Researcher: How does this antibody Fv sit on its target, the ribonuclease VapC?

Target: MVIDTSSLICILLGEPEAEQYAQRLAESEINVMSAVTWLETLLVITARRGDVGRESLAELLDLVGIVIVPVDAELAQIAYRAWLTYGKGRHPAGLNFGDCFSYALAKHRHEPLLFKGNDFSQTDILMTS

Starting design: VH: QVQLQESGPGLVKPSETLSLTCTVSGFFSTNDPWHWVRQAPGKGLEWLGVIAFLGITKYNTPFTSRLTISVDTSKNQFSLKLSSVTAADTAVYYCARSRDLAFDHWGQGTLVTVSS VL: EIVLTQSPDFQSVTPKEKVTITCRASQSVGTRLHWYQQKPDQSPKLLIKHASTLVSGIPSRFSGSGSGTDFTLTINSLEAEDAATYYCQQQTNRLATFGQGTKLEIK

Computed backbone of the complex, before any changes:
């Protein structure tokens, strides 16, 4: 299962859906995210919660076994094509820079994406049930 | 600052369930990982398991069938239940918190003896 | 499971000497290795986190080094109060493990 920043932020900030997302992560044996998605999550949680947020992210990534996947030129090209199709200012899905890499990794691996919000639901991405 | 205190029966009969509670005073967050670690007399430290992030649990492999860790957020407590105990489960039991994967706060420990 | 093997198991030491304890991991843990001191009838105490970061309040005679699989705890100029059992610990792949411990006694 590919993990978007929105899923992890939901858990770390204790949003109303946090328990549902935590359960989905705990049930999945294989979880991955791109190195770009990892950096985006670090920046967001550090801005909101400082070092405590960074430390909690490290604990969450380890506890649920999220593997960080390197970004190479092929993945970046898939992310670029995602932006052309679904990007902010081009499509109602409005994918931003980080969203394009979550989309690209899920497409490249043919795996569902775990996310929160409206952006990816307006794309052709395979969603978790 | 956070402080941890173990409580529960010091004597448990073989085949019964060992049940302990850790009370957290000061800062309590369900995002913080709450661990159980034990130490048999004269032996080293053995990690048992963890609960974090509104109920995600992980147990050390030998204990997956016998161990349950739970949290009660209304009481700032987390608990251990270890079923079907034997003399080999006699140990000092510690609760602990981790930050950035290191155990930075520990309870004082409680001895649990498994004996007929 | 990642096995941590400490060396030596036991060492009798003279005050003011330099003491070195090693921890070897069965697989790479990066720099996510931590050191604890445990005195008799006490809880473990975190000394060093992430291989080399000295915890606030711990004397500067303690230091740590290493990455990957090989790690070292050093006590420069041992003091009598340093007689204790020392443990290394890691957490990767959702499991935490401890080394078997190294007991230091004063000669």
């Amino acid at each position: 299962m590919v993990i978007d920043t929105s899923s992890l932020i939901c858990i770390l900030l204790g949003e109303p859906e946090a328990e549902q997302y935590a359960q989905r992560l705990a049930e999945s044996e294989i979880n991955v995210m791109s190195a770009v998605t990892w950096l985006e999550t670090l920046l967001v949680i550090t801005a909101r919660r400082g070092d405590v947020g960074r430390e909690s992210l490290a604990e969450l990534l380890d506890l649920v076994g999220i593997v960080i996947v390197p970004v190479d030129a092929e993945l970046a090209q898939i992310a670029y094509r995602a932006w052309l199709t679904y990007g902010k200012g081009r499509h109602p899905a409005g994918l931003n820079f980080g969203d394009c890499f979550s989309y690209a990794l899920a497409k490249h691996r043919h795996e569902p994406l775990l996310f929160k919000g409206n952006d990816f639901s307006q794309t052709d991405i395979l969603m978790t049930s | 600052q956070v402080q941890l205190q173990e409580s529960g029966p010091g004597l448990v009969k073989p085949s019964e369930t060992l049940s302990l509670t850790c009370t957290v005073s000061g800062f309590f967050s369900t995002n913080d990982p709450w661990h159980w670690v034990r130490q048999a007399p004269g032996k080293g430290l053995e990690w048992l398991g963890v609960i974090a992030f509104l109920g995600i649990t992980k147990y050390n492999t030998p204990f997956t069938s016998r161990l349950t860790i739970s949290v009660d957020t209304s009481k700032n407590q987390f608990s251990l239940k270890l079923s079907s105990v034997t003399a080999a489960d006699t140990a000092v039991y510690y609760c602990a918190r981790s930050r950035d994967l290191a155990f930075d706060h520990w309870g004082q420990g409680t001895l649990v003896t498994v004996s007929s | 499971e990642i096995v941590l093997t400490q060396s030596p198991d036991f060492q009798s030491v003279t005050p003011k000497e330099k003491v070195t304890i090693t921890c070897r991991a069965s697989q790479s843990v990066g720099t996510r290795l931590h050191w604890y001191q445990q005195k008799p009838d006490q809880s473990p105490k975190l000394l060093i986190k992430h291989a080399s970061t000295l915890v606030s309040g711990i004397p500067s005679r303690f230091s740590g080094s290493g990455s990957g699989t090989d790690f070292t705890l050093t006590i420069n100029s041992l003091e009598a109060e340093d007689a204790a059992t020392y443990y290394c610990q890691q957490q990767t792949n959702r499991l935490a493990t401890f080394g078997q411990g190294t007991k230091l006694e004063i000669k």

Modeller: All structures and binding effects here are computed estimates, untested by experiment. With each chain numbered sequentially, heavy F53 and I56 cover a hydrophobic patch on the target's helices around L63. Heavy CDR3 meets target R54, E55 and E59, while light CDR3 reaches target D62.

Researcher: Heavy F53 touches target I11, E59, L60 and L63, and heavy I56 touches target A22, A26, L63 and V64. True or false: F to E at position 53 with I to F at position 56 would boost affinity.

Modeller: False; predicted affinity drops sharply. No reliable pose emerges. A charge in a hydrophobic patch and a bulkier neighbour could each hurt, but this candidate cannot separate them.

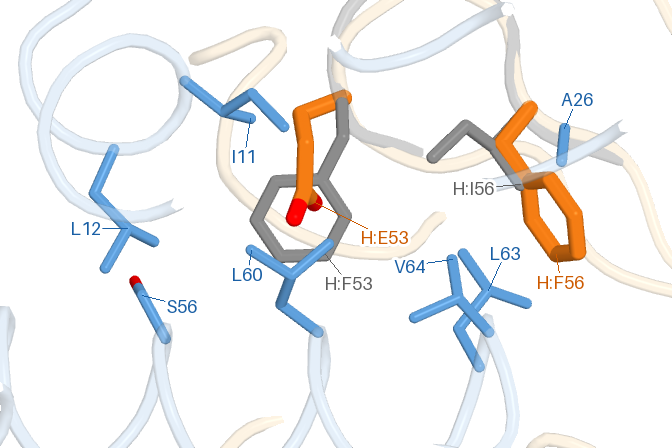
Heavy F to E at 53 and I to F at 56 are overlaid on the earlier pose near target I11, A26, L60 and L63, with old side chains gray, new ones orange and target residues blue. Each close-up shows one of several predicted models, with close polar atoms joined by dashes; the text counts only contacts that most of the models share.

Researcher: Heavy L54, in CDR2, rests against target A18 and E19. With L to P at position 54, would binding get stronger?

Modeller: No, predicted binding stays about the same. Proline touches only E19, and heavy I56 loses target A26, suggesting that the lost contacts contribute little.

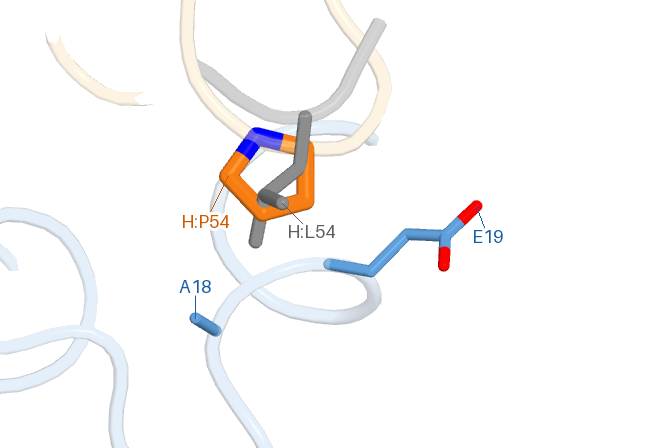
Heavy L to P at 54 is shown beside target A18 and E19.

Researcher: Heavy S98 hydrogen-bonds to target E59. Is binding preserved, improved or reduced following S to T at position 98?

Modeller: Preserved, in the prediction. Threonine also has a hydroxyl and keeps the bond, apparently with room for its extra methyl.

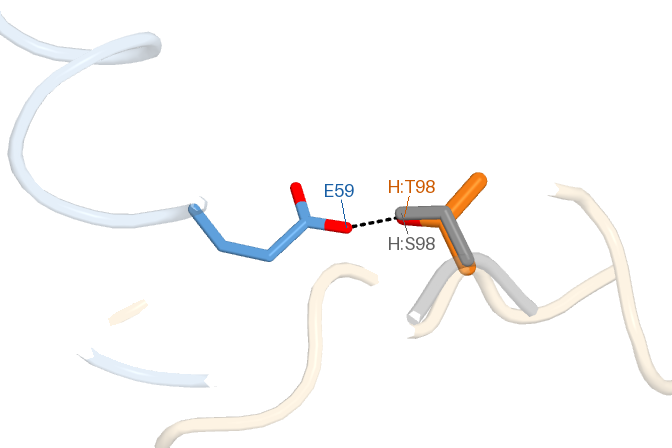
Heavy S to T at 98 is shown beside target E59.

Researcher: Take heavy I56 again, amid target A22, A26, L63 and V64. True or false: I to F at position 56 alone would raise affinity.

Modeller: False; computed affinity falls steeply, and no dependable pose remains. The rigid ring probably cannot fit where isoleucine nestles between the helices.

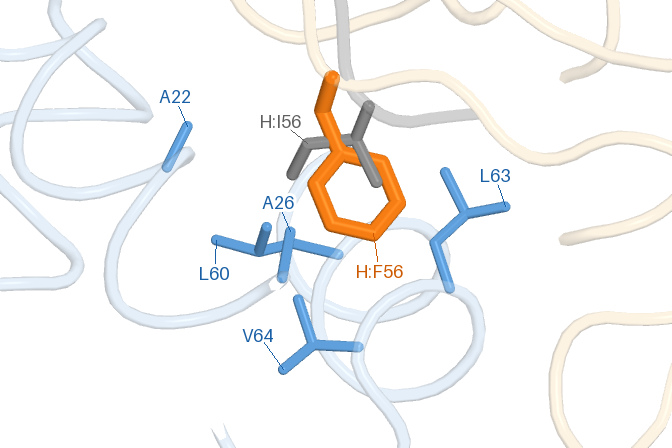
Heavy I to F at 56 appears among target A22, A26, L63 and V64.

Researcher: Light N93 has a backbone hydrogen bond with target D62. Would N to D at position 93 strengthen binding?

Modeller: No, it is expected to stay level. Aspartate only grazes D62, so that bond seems dispensable. The starting design remains the running best.

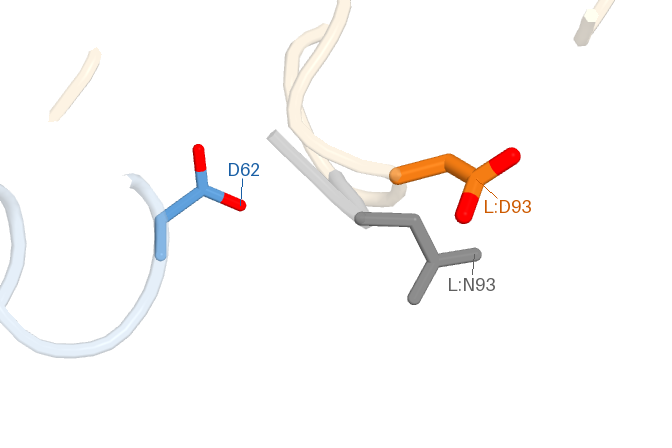
Light N to D at 93 appears beside target D62.

Researcher: Back at heavy L54, against target A18 and E19, does L to Y at position 54 preserve, improve or reduce binding?

Modeller: It improves predicted binding, and this candidate becomes the running best. Tyrosine keeps both contacts and adds target A22, so its broad ring probably helps by covering more of the helix.

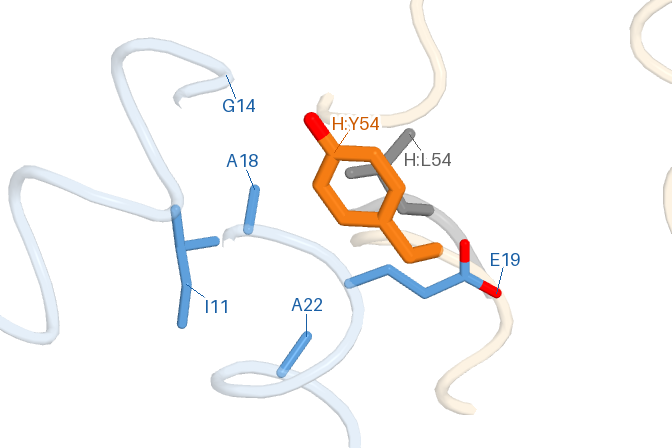
Heavy L to Y at 54 is drawn with target A18, E19 and A22.

Researcher: Heavy N31, in CDR1, hydrogen-bonds to the backbone of target L12, and heavy F53 occupies the hydrophobic patch. True or false: N to G at position 31 with F to L at position 53 would boost affinity.

Modeller: False; modelled affinity is far lower, with no trustworthy pose. Glycine has no side chain to bond with and leucine fills less space, so either could be responsible.

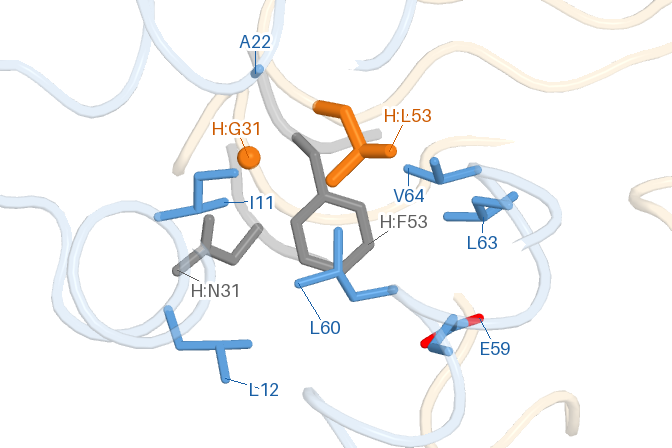
Heavy N to G at 31 and F to L at 53 appear near target I11, L12, L60 and L63.

Researcher: Heavy P33, also in CDR1, leans on target E59. If the binder carried P to N at position 33, would it bind more strongly?

Modeller: No, it is predicted to bind much more weakly. Asparagine keeps the contact and even hydrogen-bonds to E59, so the contacts don't explain this. Proline's rigidity may help shape the loop.

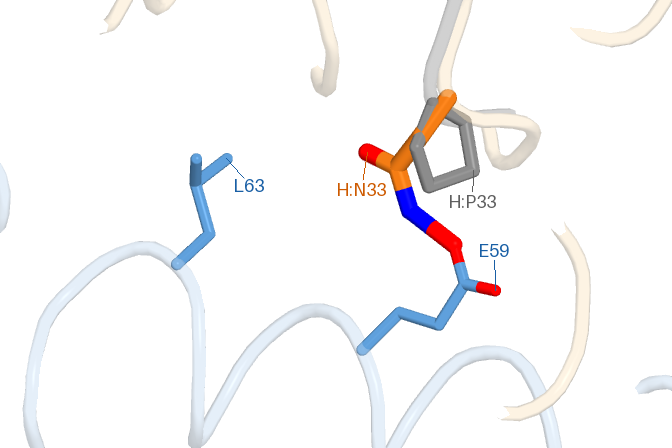
Heavy P to N at 33 is shown with target E59 and L63.

Researcher: Heavy L101 lies against target E59 and D62, with a backbone hydrogen bond to E59. Is binding preserved, improved or reduced after L to P at position 101?

Modeller: Greatly reduced, by prediction. Proline still touches E59, but the bond and the D62 contact vanish, as does the bond from heavy S98 to E59. Proline lacks a backbone NH, which likely undoes the grip on this carboxylate.

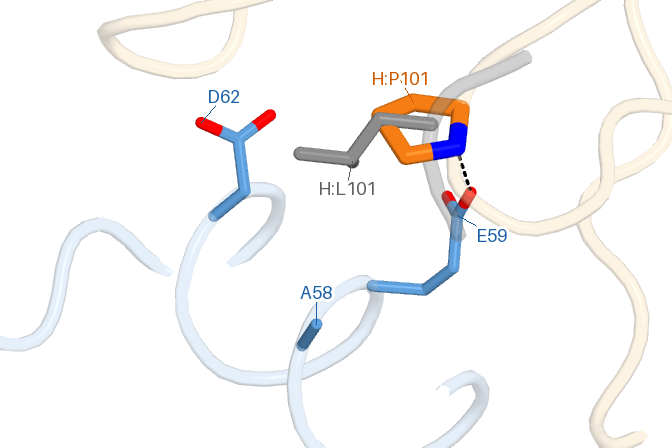
Heavy L to P at 101 is shown with target A58, E59 and D62.

Researcher: Heavy P33 touches target E59. Heavy D100 forms a salt bridge with target R54, sits against the like-charged E55 and has a backbone bond to E59. True or false: P to M at position 33 with D to K at position 100 would raise affinity.

Modeller: False; predicted affinity goes down. Methionine merely brushes target E59 and L63, while lysine trades the R54 bridge for one with E55. The new pairing may not repay the losses, though neither change is isolated.

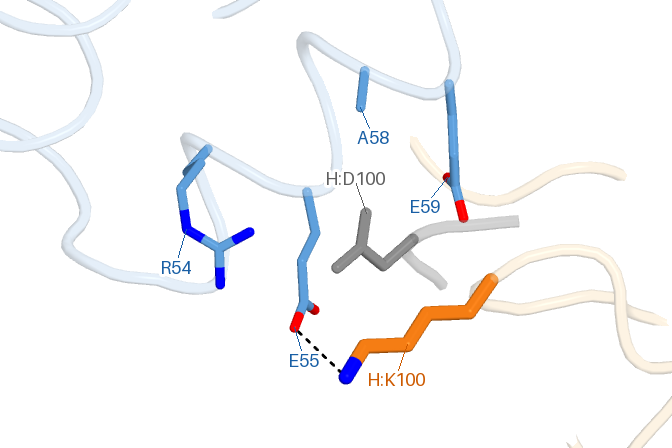
Heavy D to K at 100 is drawn with target R54, E55 and E59.

Researcher: Heavy F53 sits against target E59, L60 and L63. Would F to Y at position 53 make binding stronger?

Modeller: No, modelled binding weakens greatly. Tyrosine holds no lasting contact, heavy Y54 and I56 lose some packing, and the salt bridge to target R54 breaks. The site probably cannot accommodate a polar hydroxyl.

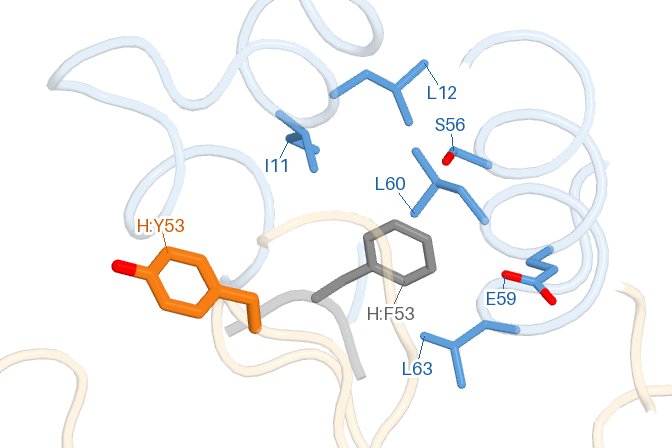
Heavy F to Y at 53 appears among target I11, E59, L60 and L63.

Researcher: Heavy A102 grazes target E59, and light A96 has no consistent target contact. Is binding preserved, improved or reduced with A to Y at heavy position 102 and A to S at light position 96?

Modeller: Improved, in the prediction, so both join heavy Y54 in the running best. The new tyrosine only skims target E55, and serine makes no stable contact. Heavy N31 gains a bond to the backbone of target I11, hinting at an indirect effect on loop shape that cannot be credited to either change alone.

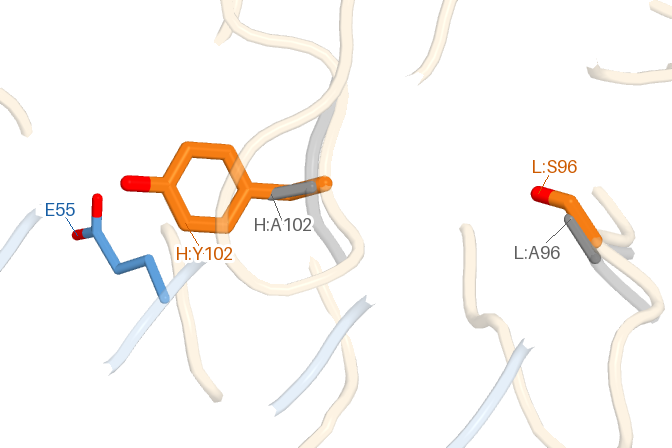
Heavy A to Y at 102 and light A to S at 96 are shown with target E55.

Researcher: Heavy D100 still pairs with target R54, next to E55. True or false: D to H at position 100 would boost affinity.

Modeller: False; computed affinity falls a long way. Histidine hydrogen-bonds to E55 but, like lysine, gives up the R54 bridge. That bridge seems to outweigh any repulsion from E55.

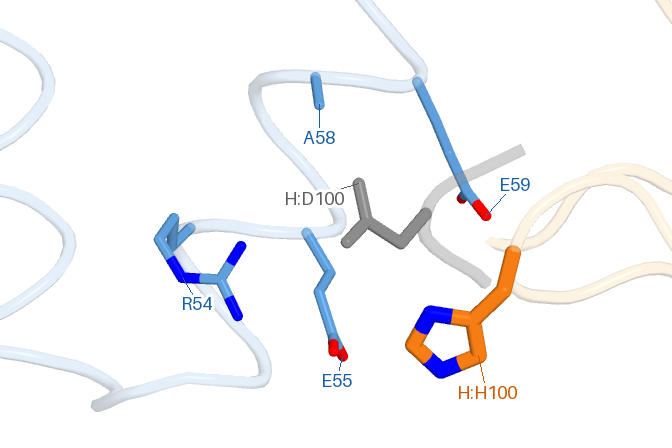
Heavy D to H at 100 is drawn with target R54, E55 and E59.

Researcher: Light N93 has its backbone bond with target D62. Would binding strengthen with N to Y at position 93?

Modeller: No, predicted binding is about the same, and asparagine stays. Tyrosine keeps the bond and, together with the aspartate result, suggests that this side chain matters little.

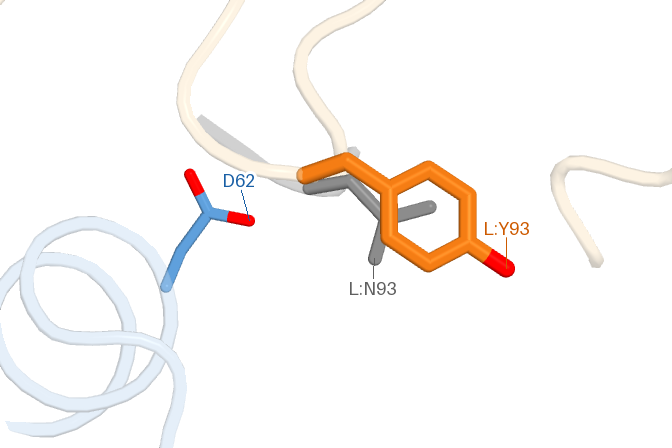
Light N to Y at 93 appears beside target D62.

Researcher: Light R94 touches target L63 and has a backbone bond to target D62. Does R to G at position 94 preserve, improve or reduce binding?

Modeller: It improves modelled binding and enters the running best. Glycine gives up L63 but adds a backbone-to-backbone bond with D62. Heavy K58 now touches L63, and light Q91 bonds to target E59. Glycine's flexibility probably lets the loop settle closer.

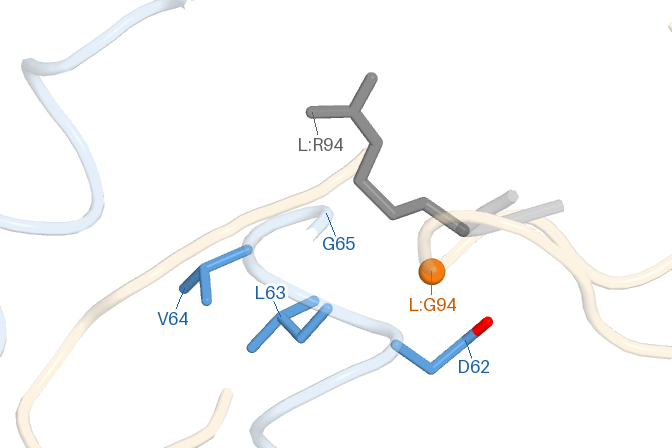
Light R to G at 94 is shown with target D62, L63, V64 and G65.

Researcher: Which design is best overall?

Modeller: The one carrying heavy Y54 and Y102 with light G94 and S96. Its predicted binding is far better than the starting design's, and its interface is modelled with confidence.

Final design: VH: QVQLQESGPGLVKPSETLSLTCTVSGFFSTNDPWHWVRQAPGKGLEWLGVIAFYGITKYNTPFTSRLTISVDTSKNQFSLKLSSVTAADTAVYYCARSRDLYFDHWGQGTLVTVSS VL: EIVLTQSPDFQSVTPKEKVTITCRASQSVGTRLHWYQQKPDQSPKLLIKHASTLVSGIPSRFSGSGSGTDFTLTINSLEAEDAATYYCQQQTNGLSTFGQGTKLEIK

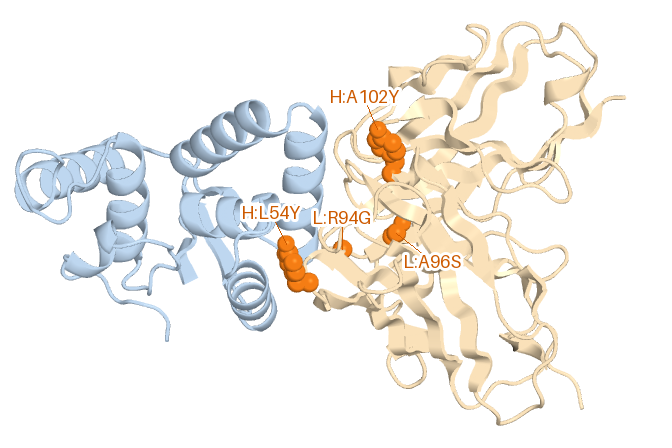
The final complex shows the target in pale blue and the binder in pale orange, with side chains that differ from the start as orange spheres.

Researcher: What does this target want from a binder?

Modeller: The predictions favor closely fitted hydrophobic side chains around target L63: phenylalanine at heavy 53 and isoleucine at heavy 56, with tyrosine at heavy 54 reaching target A22. They favor aspartate at heavy 100 facing target R54, and proline at heavy 33. Hydrogen bonds complete the interface: heavy S98, the heavy L101 backbone and light Q91 hold target E59, heavy N31 meets the backbone of target I11 and L12, and glycine at light 94 suits target D62. Heavy Y102 and light S96 are supported only as a pair.

Light 93 tolerates different side chains, and heavy 98 accepts threonine. On the heavy chain, the predictions argue against a hydroxyl on the ring at 53, phenylalanine at 56, asparagine at 33, proline at 101 and losing the acid at 100.